# A minibinder for a Lactuca deoxynucleoside kinase domain-containing protein

Target sequence: MDENQVFPKVDVHYNGTFVPNPLVYFALEVLQLNEDANEFVFFDFIKYVEKLIDFRCKHVYFYIPEARLSERLQTLQNKCDYSEFLEVANAYRHVDVYIDHDNEPIFEWIQKEQPNNE

Starting binder: QRASREQQEEFMAKAQVVAARAQRAYRRLRESGLSSEEFREQNQQIYRRFKRMIYEVAREVYAAQ

Predicted complex (target, then binder):
């Protein structure tokens, strides 16, 4: 069996902050997970991540590769989101996860980056 | 007031300098061998300063309109 990537690569960006205008995340640390996200249900995945990074994951987002503009970030906050996250991870073989430590109003910032808000 | 593309580029350039400095401070802390409690306390200081400086850059760059 080839030693090709067996499961999706997940990079967790944490110890950082989102900023608006443009909407980006500045991370002090990035951690690549060593487990297959497909082997978790949402709740257990979050607990696993919290243990690894030693931070609470109250508000979590993921980045859809090849998405454009303000549609790049999606929430990862319930079982439905997790199913969508897995679909993206398996389709693209790589996904970035971002941990919001400050309860920032991310959705309000996404709305401000819509095409006609400038 | 709304930000121009030039202001956004200036913000990003300055913010990345701040982030790089904070990342270096964080890496030195990670290599310091502190206990988990001491590490968490020191990391919070780095994080708060980093976030404060990022928002100071935003205020400076965008208030110049």
């Amino acid at each position: 069996m080839d030693e090709n990537q067996v499961f999706p690569k997940v990079d967790v960006h944490y110890n950082g902050t989102f900023v608006p205008n443009p909407l980006v995340y500045f991370a002090l640390e990035v951690l690549q997970l060593n487990e297959d996200a497909n082997e978790f249900v949402f709740f257990d995945f979050i607990k696993y991540v919290e243990k690894l990074i030693d931070f609470r994951c109250k508000h979590v987002y993921f980045y859809i590769p090849e998405a454009r503009l303000s549609e790049r970030l999606q929430t990862l906050q319930n079982k439905c989101d997790y199913s969508e996250f897995l679909e993206v991870a398996n389709a693209y073989r790589h996904v970035d996860v971002y941990i919001d430590h400050d309860n920032e109003p991310i959705f309000e910032w996404i709305q401000k980056e819509q095409p006609n808000n400038e | 007031q709304r930000a121009s593309r030039e202001q956004q580029e200036e913000f990003m350039a300055k913010a990345q300098v701040v982030a790089a400095r904070a990342q270096r401070a964080y890496r030195r802390l990670r290599e310091s061998g502190l206990s988990s409690e001491e590490f968490r306390e020191q990391n919070q200081q780095i994080y708060r300063r980093f976030k404060r400086m990022i928002y100071e850059v935003a205020r400076e760059v965008y208030a110049a309109q």

The site centres on target residues N15 to E29, a run of strands and loops with hydrophobic V19, P22, V24, F26 and L28. Nearby are the target's acidic D102 and E104. The 65-residue binder meets this surface with two helices.

All structures and binding effects here are computed, and however believable, none has been measured. Each trial alters the baseline, the best design so far. Residues belong to the binder unless marked as the target's.

## Around the hydrophobic strands

Q: In trial 1, what does Y26→E do on the first helix?

A: It is predicted to bind worse. Y26 lies against target E29, whereas glutamate only grazes target N15, and the hydrogen bonds from Q23 and N43 disappear. Repulsion between the new glutamate and target E29 is a likely cause.

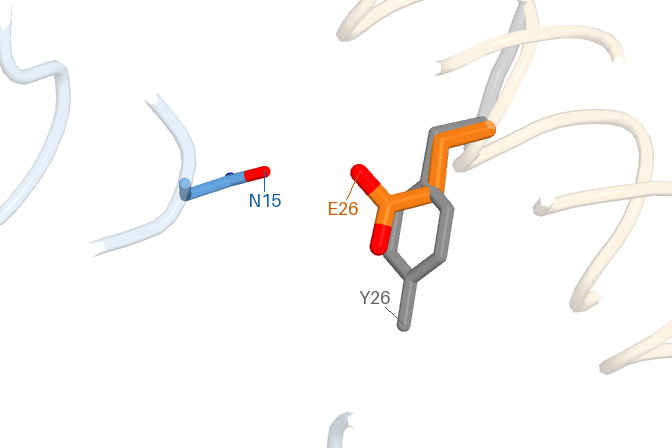
Y26→E near target N15, with the old binder overlaid on the new pose (old side chain gray, new orange, target blue). The close-ups each come from a single predicted structure, whose polar contacts are dashed; the discussion ignores those that don't recur across predictions.

Q: How does Q8→E + R40→W fare in trial 2?

A: The pair scores below the baseline. On the first helix, Q8 hydrogen-bonds to target N21 and touches target P22; on the second, R40 forms a salt bridge with target D54. Neither replacement holds a contact, so either loss could matter.

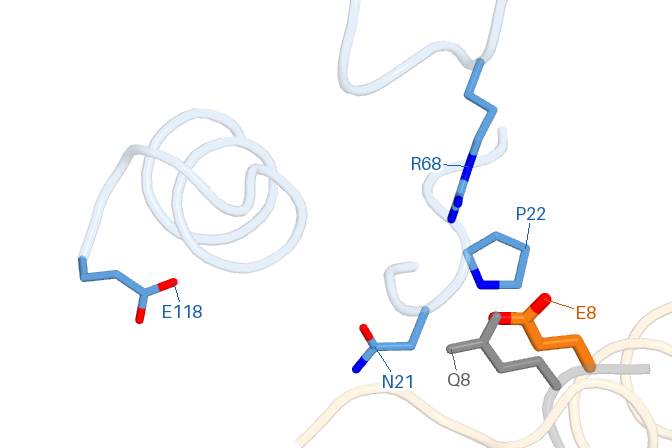
Q8→E with target N21 and P22.

Q: What follows from F11→W + N43→Y in trial 3?

A: Predicted binding is far worse. In the baseline, F11 rests on target V19 and F26, and N43 hydrogen-bonds to target N15. The larger rings may not fit, but the variant cannot be placed reliably, so its contacts are unknown.

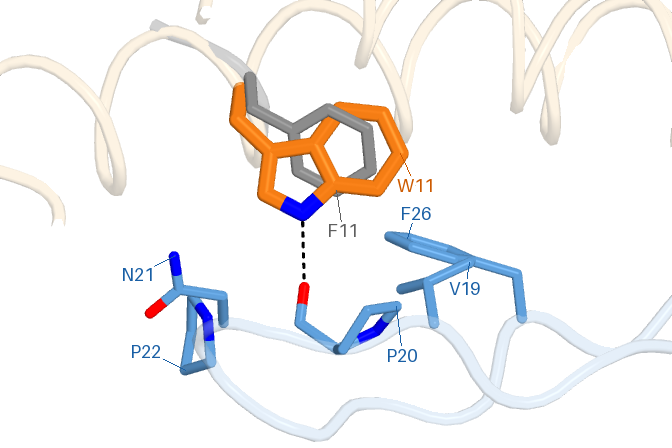
F11→W with target V19, P22 and F26.

Q: Trial 4 combines R2→L + A3→L + F50→W. What happens?

A: The modelled interaction gets weaker. L3, in the opening loop, settles against target N21 and P22, while W50 keeps the contacts with target T17, F26 and L28 and adds target G16. However, M12 leaves target V24 and N43 loses its hydrogen bond, suggesting that added bulk shifts the fit.

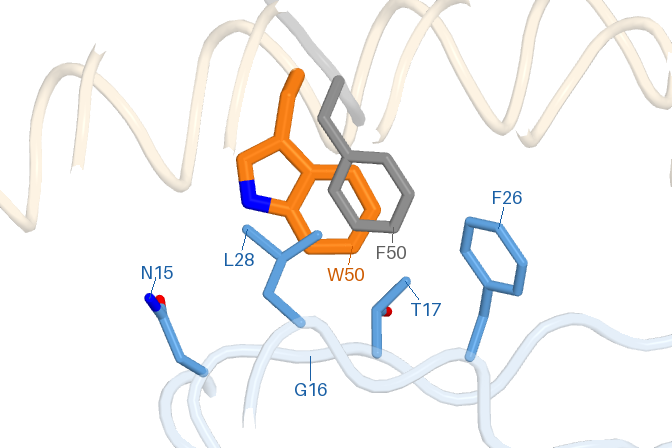
F50→W with target G16, T17, F26 and L28.

Q: Does Q16→N, on the first helix, matter in trial 5?

A: Yes, it scores above the baseline and is carried forward. The amide side chain is one carbon shorter, but both versions merely brush target F26. The contacts do not explain the gain.

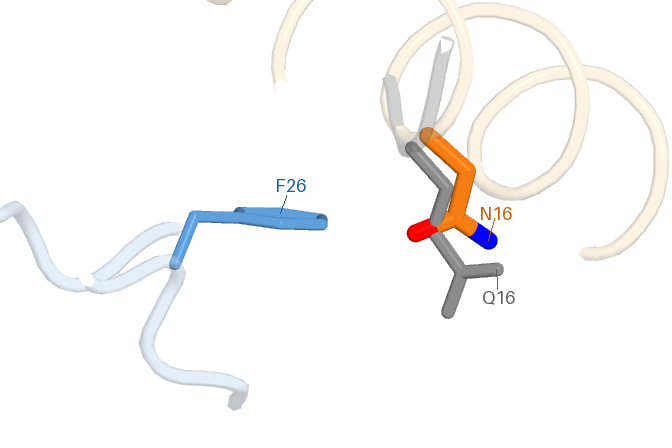
Q16→N beside target F26.

Q: What is the effect of R2→W + A15→L + I46→N in trial 6?

A: The set is predicted to destabilize the complex greatly. W2 extends the contact with target E113 to target Q114 and P115, and position 46 stays marginal. L15 reaches target V19 as well as target F26, which F11 no longer touches. Leucine may crowd its neighbour, though no substitution is tested alone.

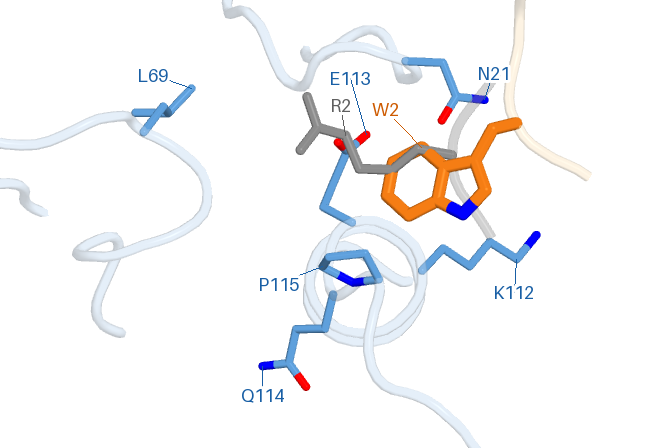
R2→W with target E113, Q114 and P115.

Q: Where does A22→T + Y26→L + Y55→F land in trial 7?

A: It scores far below the baseline. T22 leans on target L28, and L26 stays against target E29. Without its hydroxyl, residue 55 loses a hydrogen bond to the backbone of target F18 and moves from target V19 to target P20 and W109. Q8 and M12 also lose packing, so the cost may be spread across both helices.

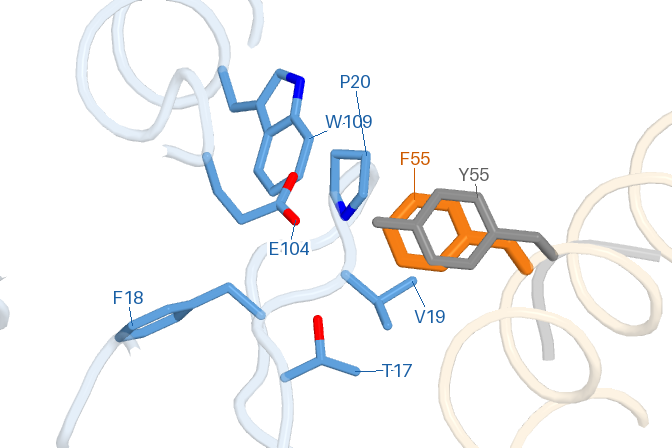
Y55→F with target F18, V19, P20 and W109.

## The acidic patch and the strand faces

Q: What does E31→A + Y47→R + A58→K do in trial 8?

A: It is predicted to bind better, and all three substitutions join the baseline. R47 keeps tyrosine's hydrogen bond to the backbone of target G16, turns the one with target D102 into a salt bridge, bonds to target N15 and lies against target H101. K58 reaches the backbone of target P20, which alanine does not. Position 31 makes no lasting contact either way, so the two positive side chains are the likelier contributors.

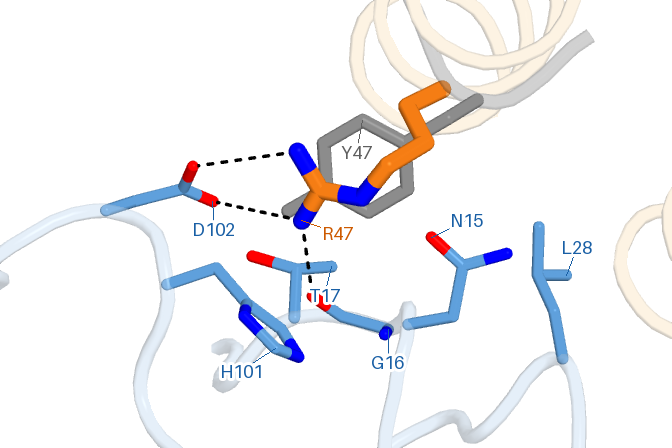
Y47→R with target N15, G16, H101 and D102.

Q: How does R2→Y + M12→I + F50→V compare in trial 9?

A: It scores about level, and the baseline stays. Y2 holds no contact, I12 keeps target P22 and V24 but loses target F26, and V50 gives up target T17, F26 and L28. The contacts leave unexplained why losing so much packing is tolerated.

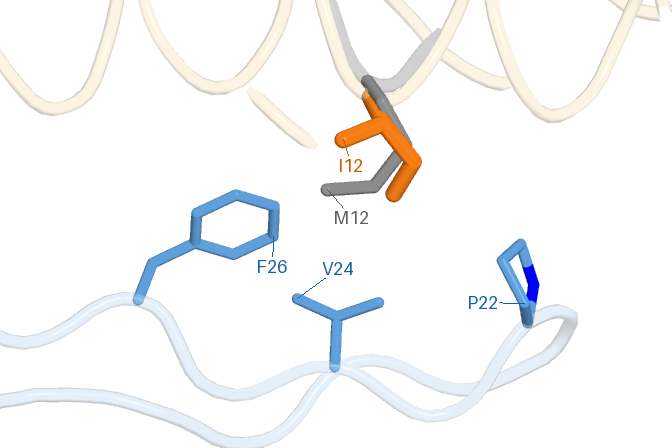
M12→I with target P22, V24 and F26.

Q: Trial 10 puts A19→T + Y26→L on the first helix. What results?

A: The modelled interaction gets stronger, making this the new baseline. T19 only skims target F26, A27 and L28, and L26 covers target L28 and E29 as tyrosine does. Leucine may suit this partly hydrophobic spot, but the contacts show no clear cause. Its presence here suggests that it does not explain trial 7 by itself.

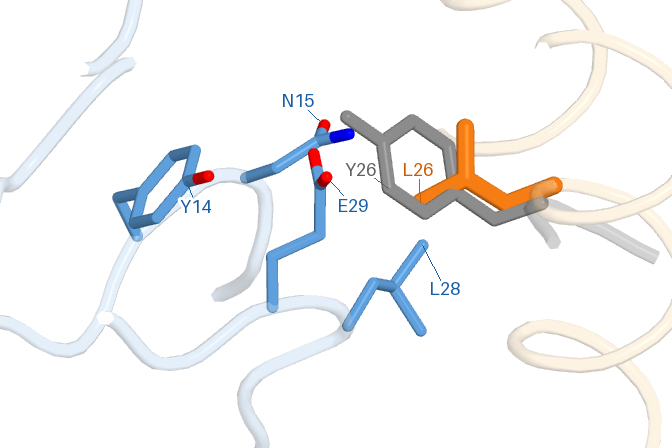
Y26→L with target L28 and E29.

## The loop around target P20

Q: What comes of Y55→K on the second helix in trial 11?

A: Predicted binding is essentially unchanged, so tyrosine stays. In this baseline Y55 sits on target V19 and P20, while lysine finds no regular partner. K51 loses its salt bridge to target E104, but hydrogen bonds gained by Q8 and R47 may compensate.

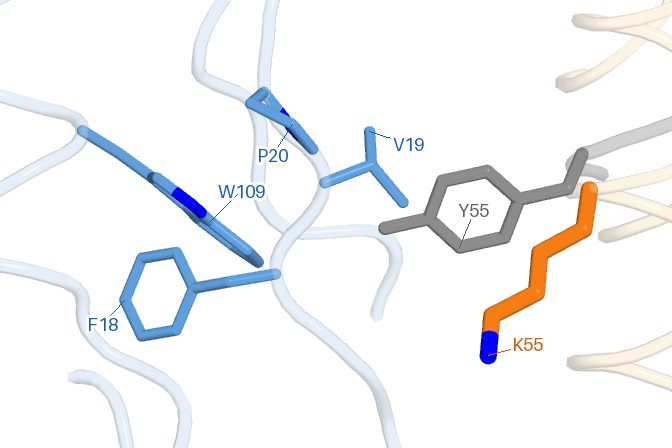
Y55→K with target V19, P20 and W109.

Q: And A22→T + R30→K + K58→R in trial 12?

A: The set scores alongside the baseline and is not kept. T22 still meets target L28, K30 preserves the salt bridge to target E29, and R58 still bonds to the backbone of target P20. These conservative swaps appear to do the same jobs, although R47 loses hydrogen bonds.

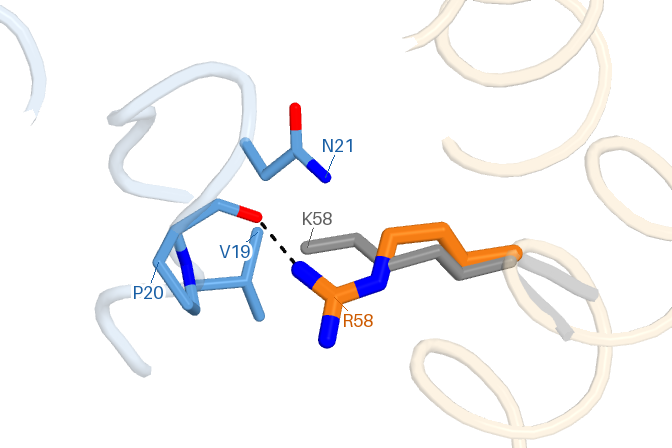
K58→R with target V19, P20 and N21.

Q: Does Q42→R + K58→Q change anything in trial 13?

A: The modelled interaction is about as strong, and the baseline stands. Position 42 remains off the interface. Q58 bonds to the backbone of target P20 and N21, suggesting that a hydrogen-bond donor serves here even without a charge.

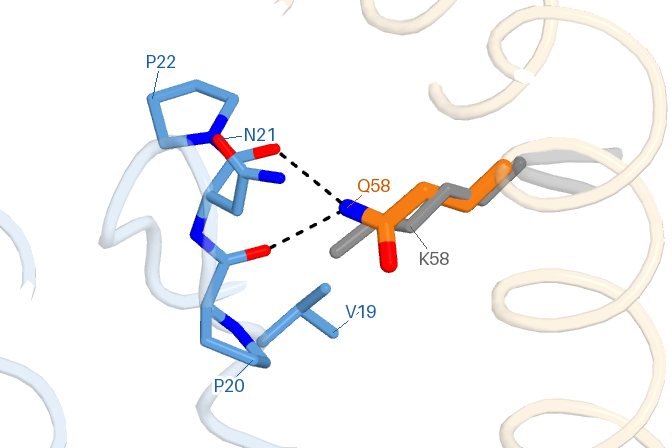
K58→Q with target P20 and N21.

## The second helix and the flanks

Q: What happens with R30→Q + R47→Q + F50→Y in trial 14?

A: The design is predicted to bind far worse, and its position on the target is uncertain. Neutral glutamines cannot reproduce the salt bridges to target E29 and D102, and tyrosine adds a hydroxyl where F50 meets target F26 and L28. Any of these could contribute.

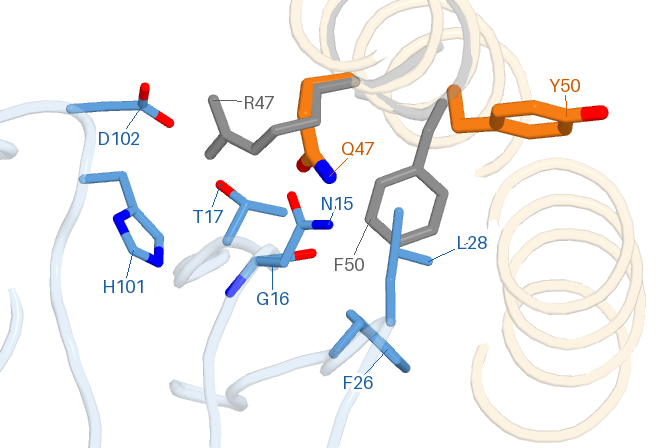
R47→Q + F50→Y, overlaid on the earlier design's pose, with target N15, F26, L28 and D102.

Q: How does F39→N + N43→V do in trial 15?

A: It scores much like the baseline, which is retained. Position 39 engages nothing steadily in either form. Valine cannot make N43's hydrogen bond to target N15, and R47 loses its own, but Q44 gains one there, perhaps covering the loss.

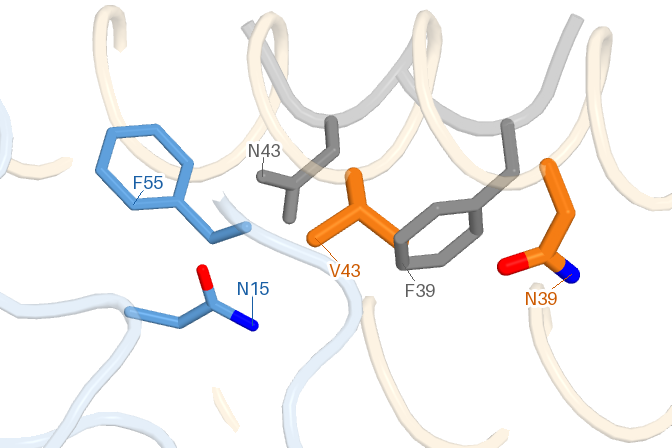
F39→N + N43→V with target N15 and F55.

Q: Trial 16 introduces A15→E + F50→R + I54→F. What is the outcome?

A: The modelled interaction gets much weaker. All three positions still touch target F26, but R50 loses target L28, and F11, Y55 and Y62 lose contacts along target P20 to P22. Since valine at 50 is tolerated in trial 9, charge against a hydrophobic surface, or the bulk of F54, seems a likelier cause than lost packing at 50.

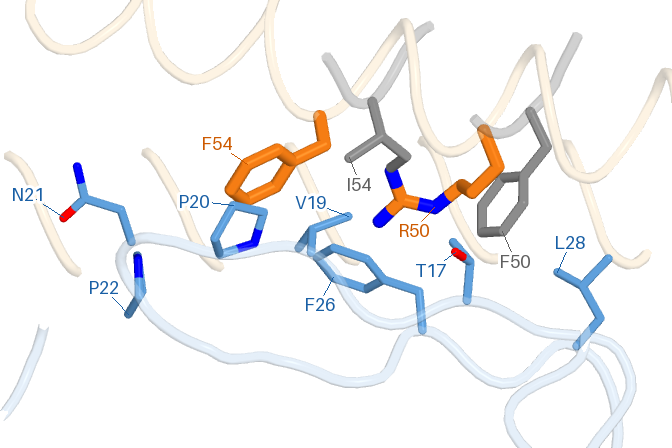
F50→R + I54→F with target V19, F26 and L28.

Q: What about Q8→I + R30→K + K58→Q in trial 17?

A: Predicted binding holds steady, and the baseline remains. I8 touches target P22 as glutamine does, K30 pairs with target E29, and Q58 again bonds to the backbone of target P20 and N21. Each apparently preserves its position's role.

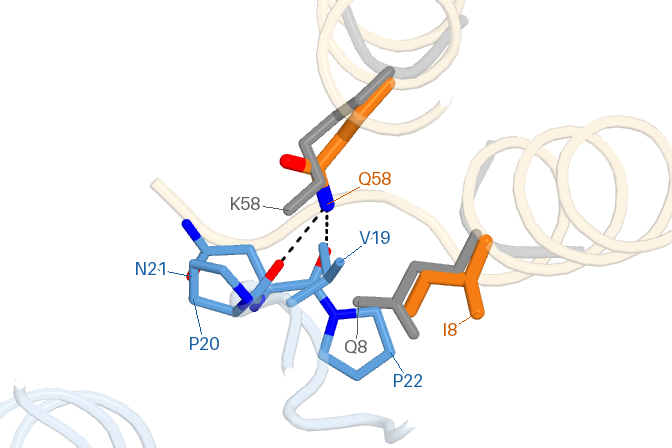
Q8→I + K58→Q with target P20, N21 and P22.

## The whole interface

The best design comes from trial 10. It carries Q16→N + A19→T + Y26→L + E31→A + Y47→R + A58→K and is predicted to bind far better than the start.

Final binder: QRASREQQEEFMAKANVVTARAQRALRRLRASGLSSEEFREQNQQIRRRFKRMIYEVKREVYAAQ

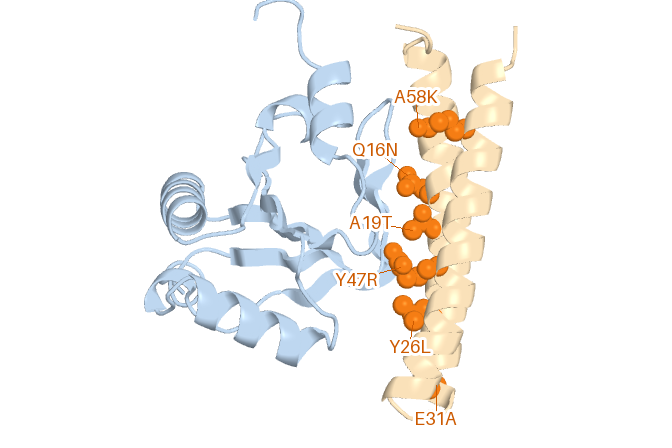
The final complex, with the target pale blue, the binder pale orange and the substituted side chains as orange spheres.

The predictions favor a nonpolar centre, with F11, M12, A15, F50 and I54 covering target V19, P22, V24, F26 and L28. Beside it they favor asparagine at 16 and, as a pair, threonine at 19 and leucine at 26, for reasons the contacts leave open.

Around this centre, they favor positive side chains facing the acids: arginine or lysine at 30 for target E29, R47 for target D102, and K51, never varied, for target D102 and E104. At 58, lysine, arginine and glutamine all supply a donor long enough to reach the backbone of target P20.

They disfavor glutamate at 26. Larger side chains at 11, 15, 50 or 54, charges in the centre, and removal of the salt bridges at 30 and 47 also look worth avoiding, although each is tested only alongside other substitutions.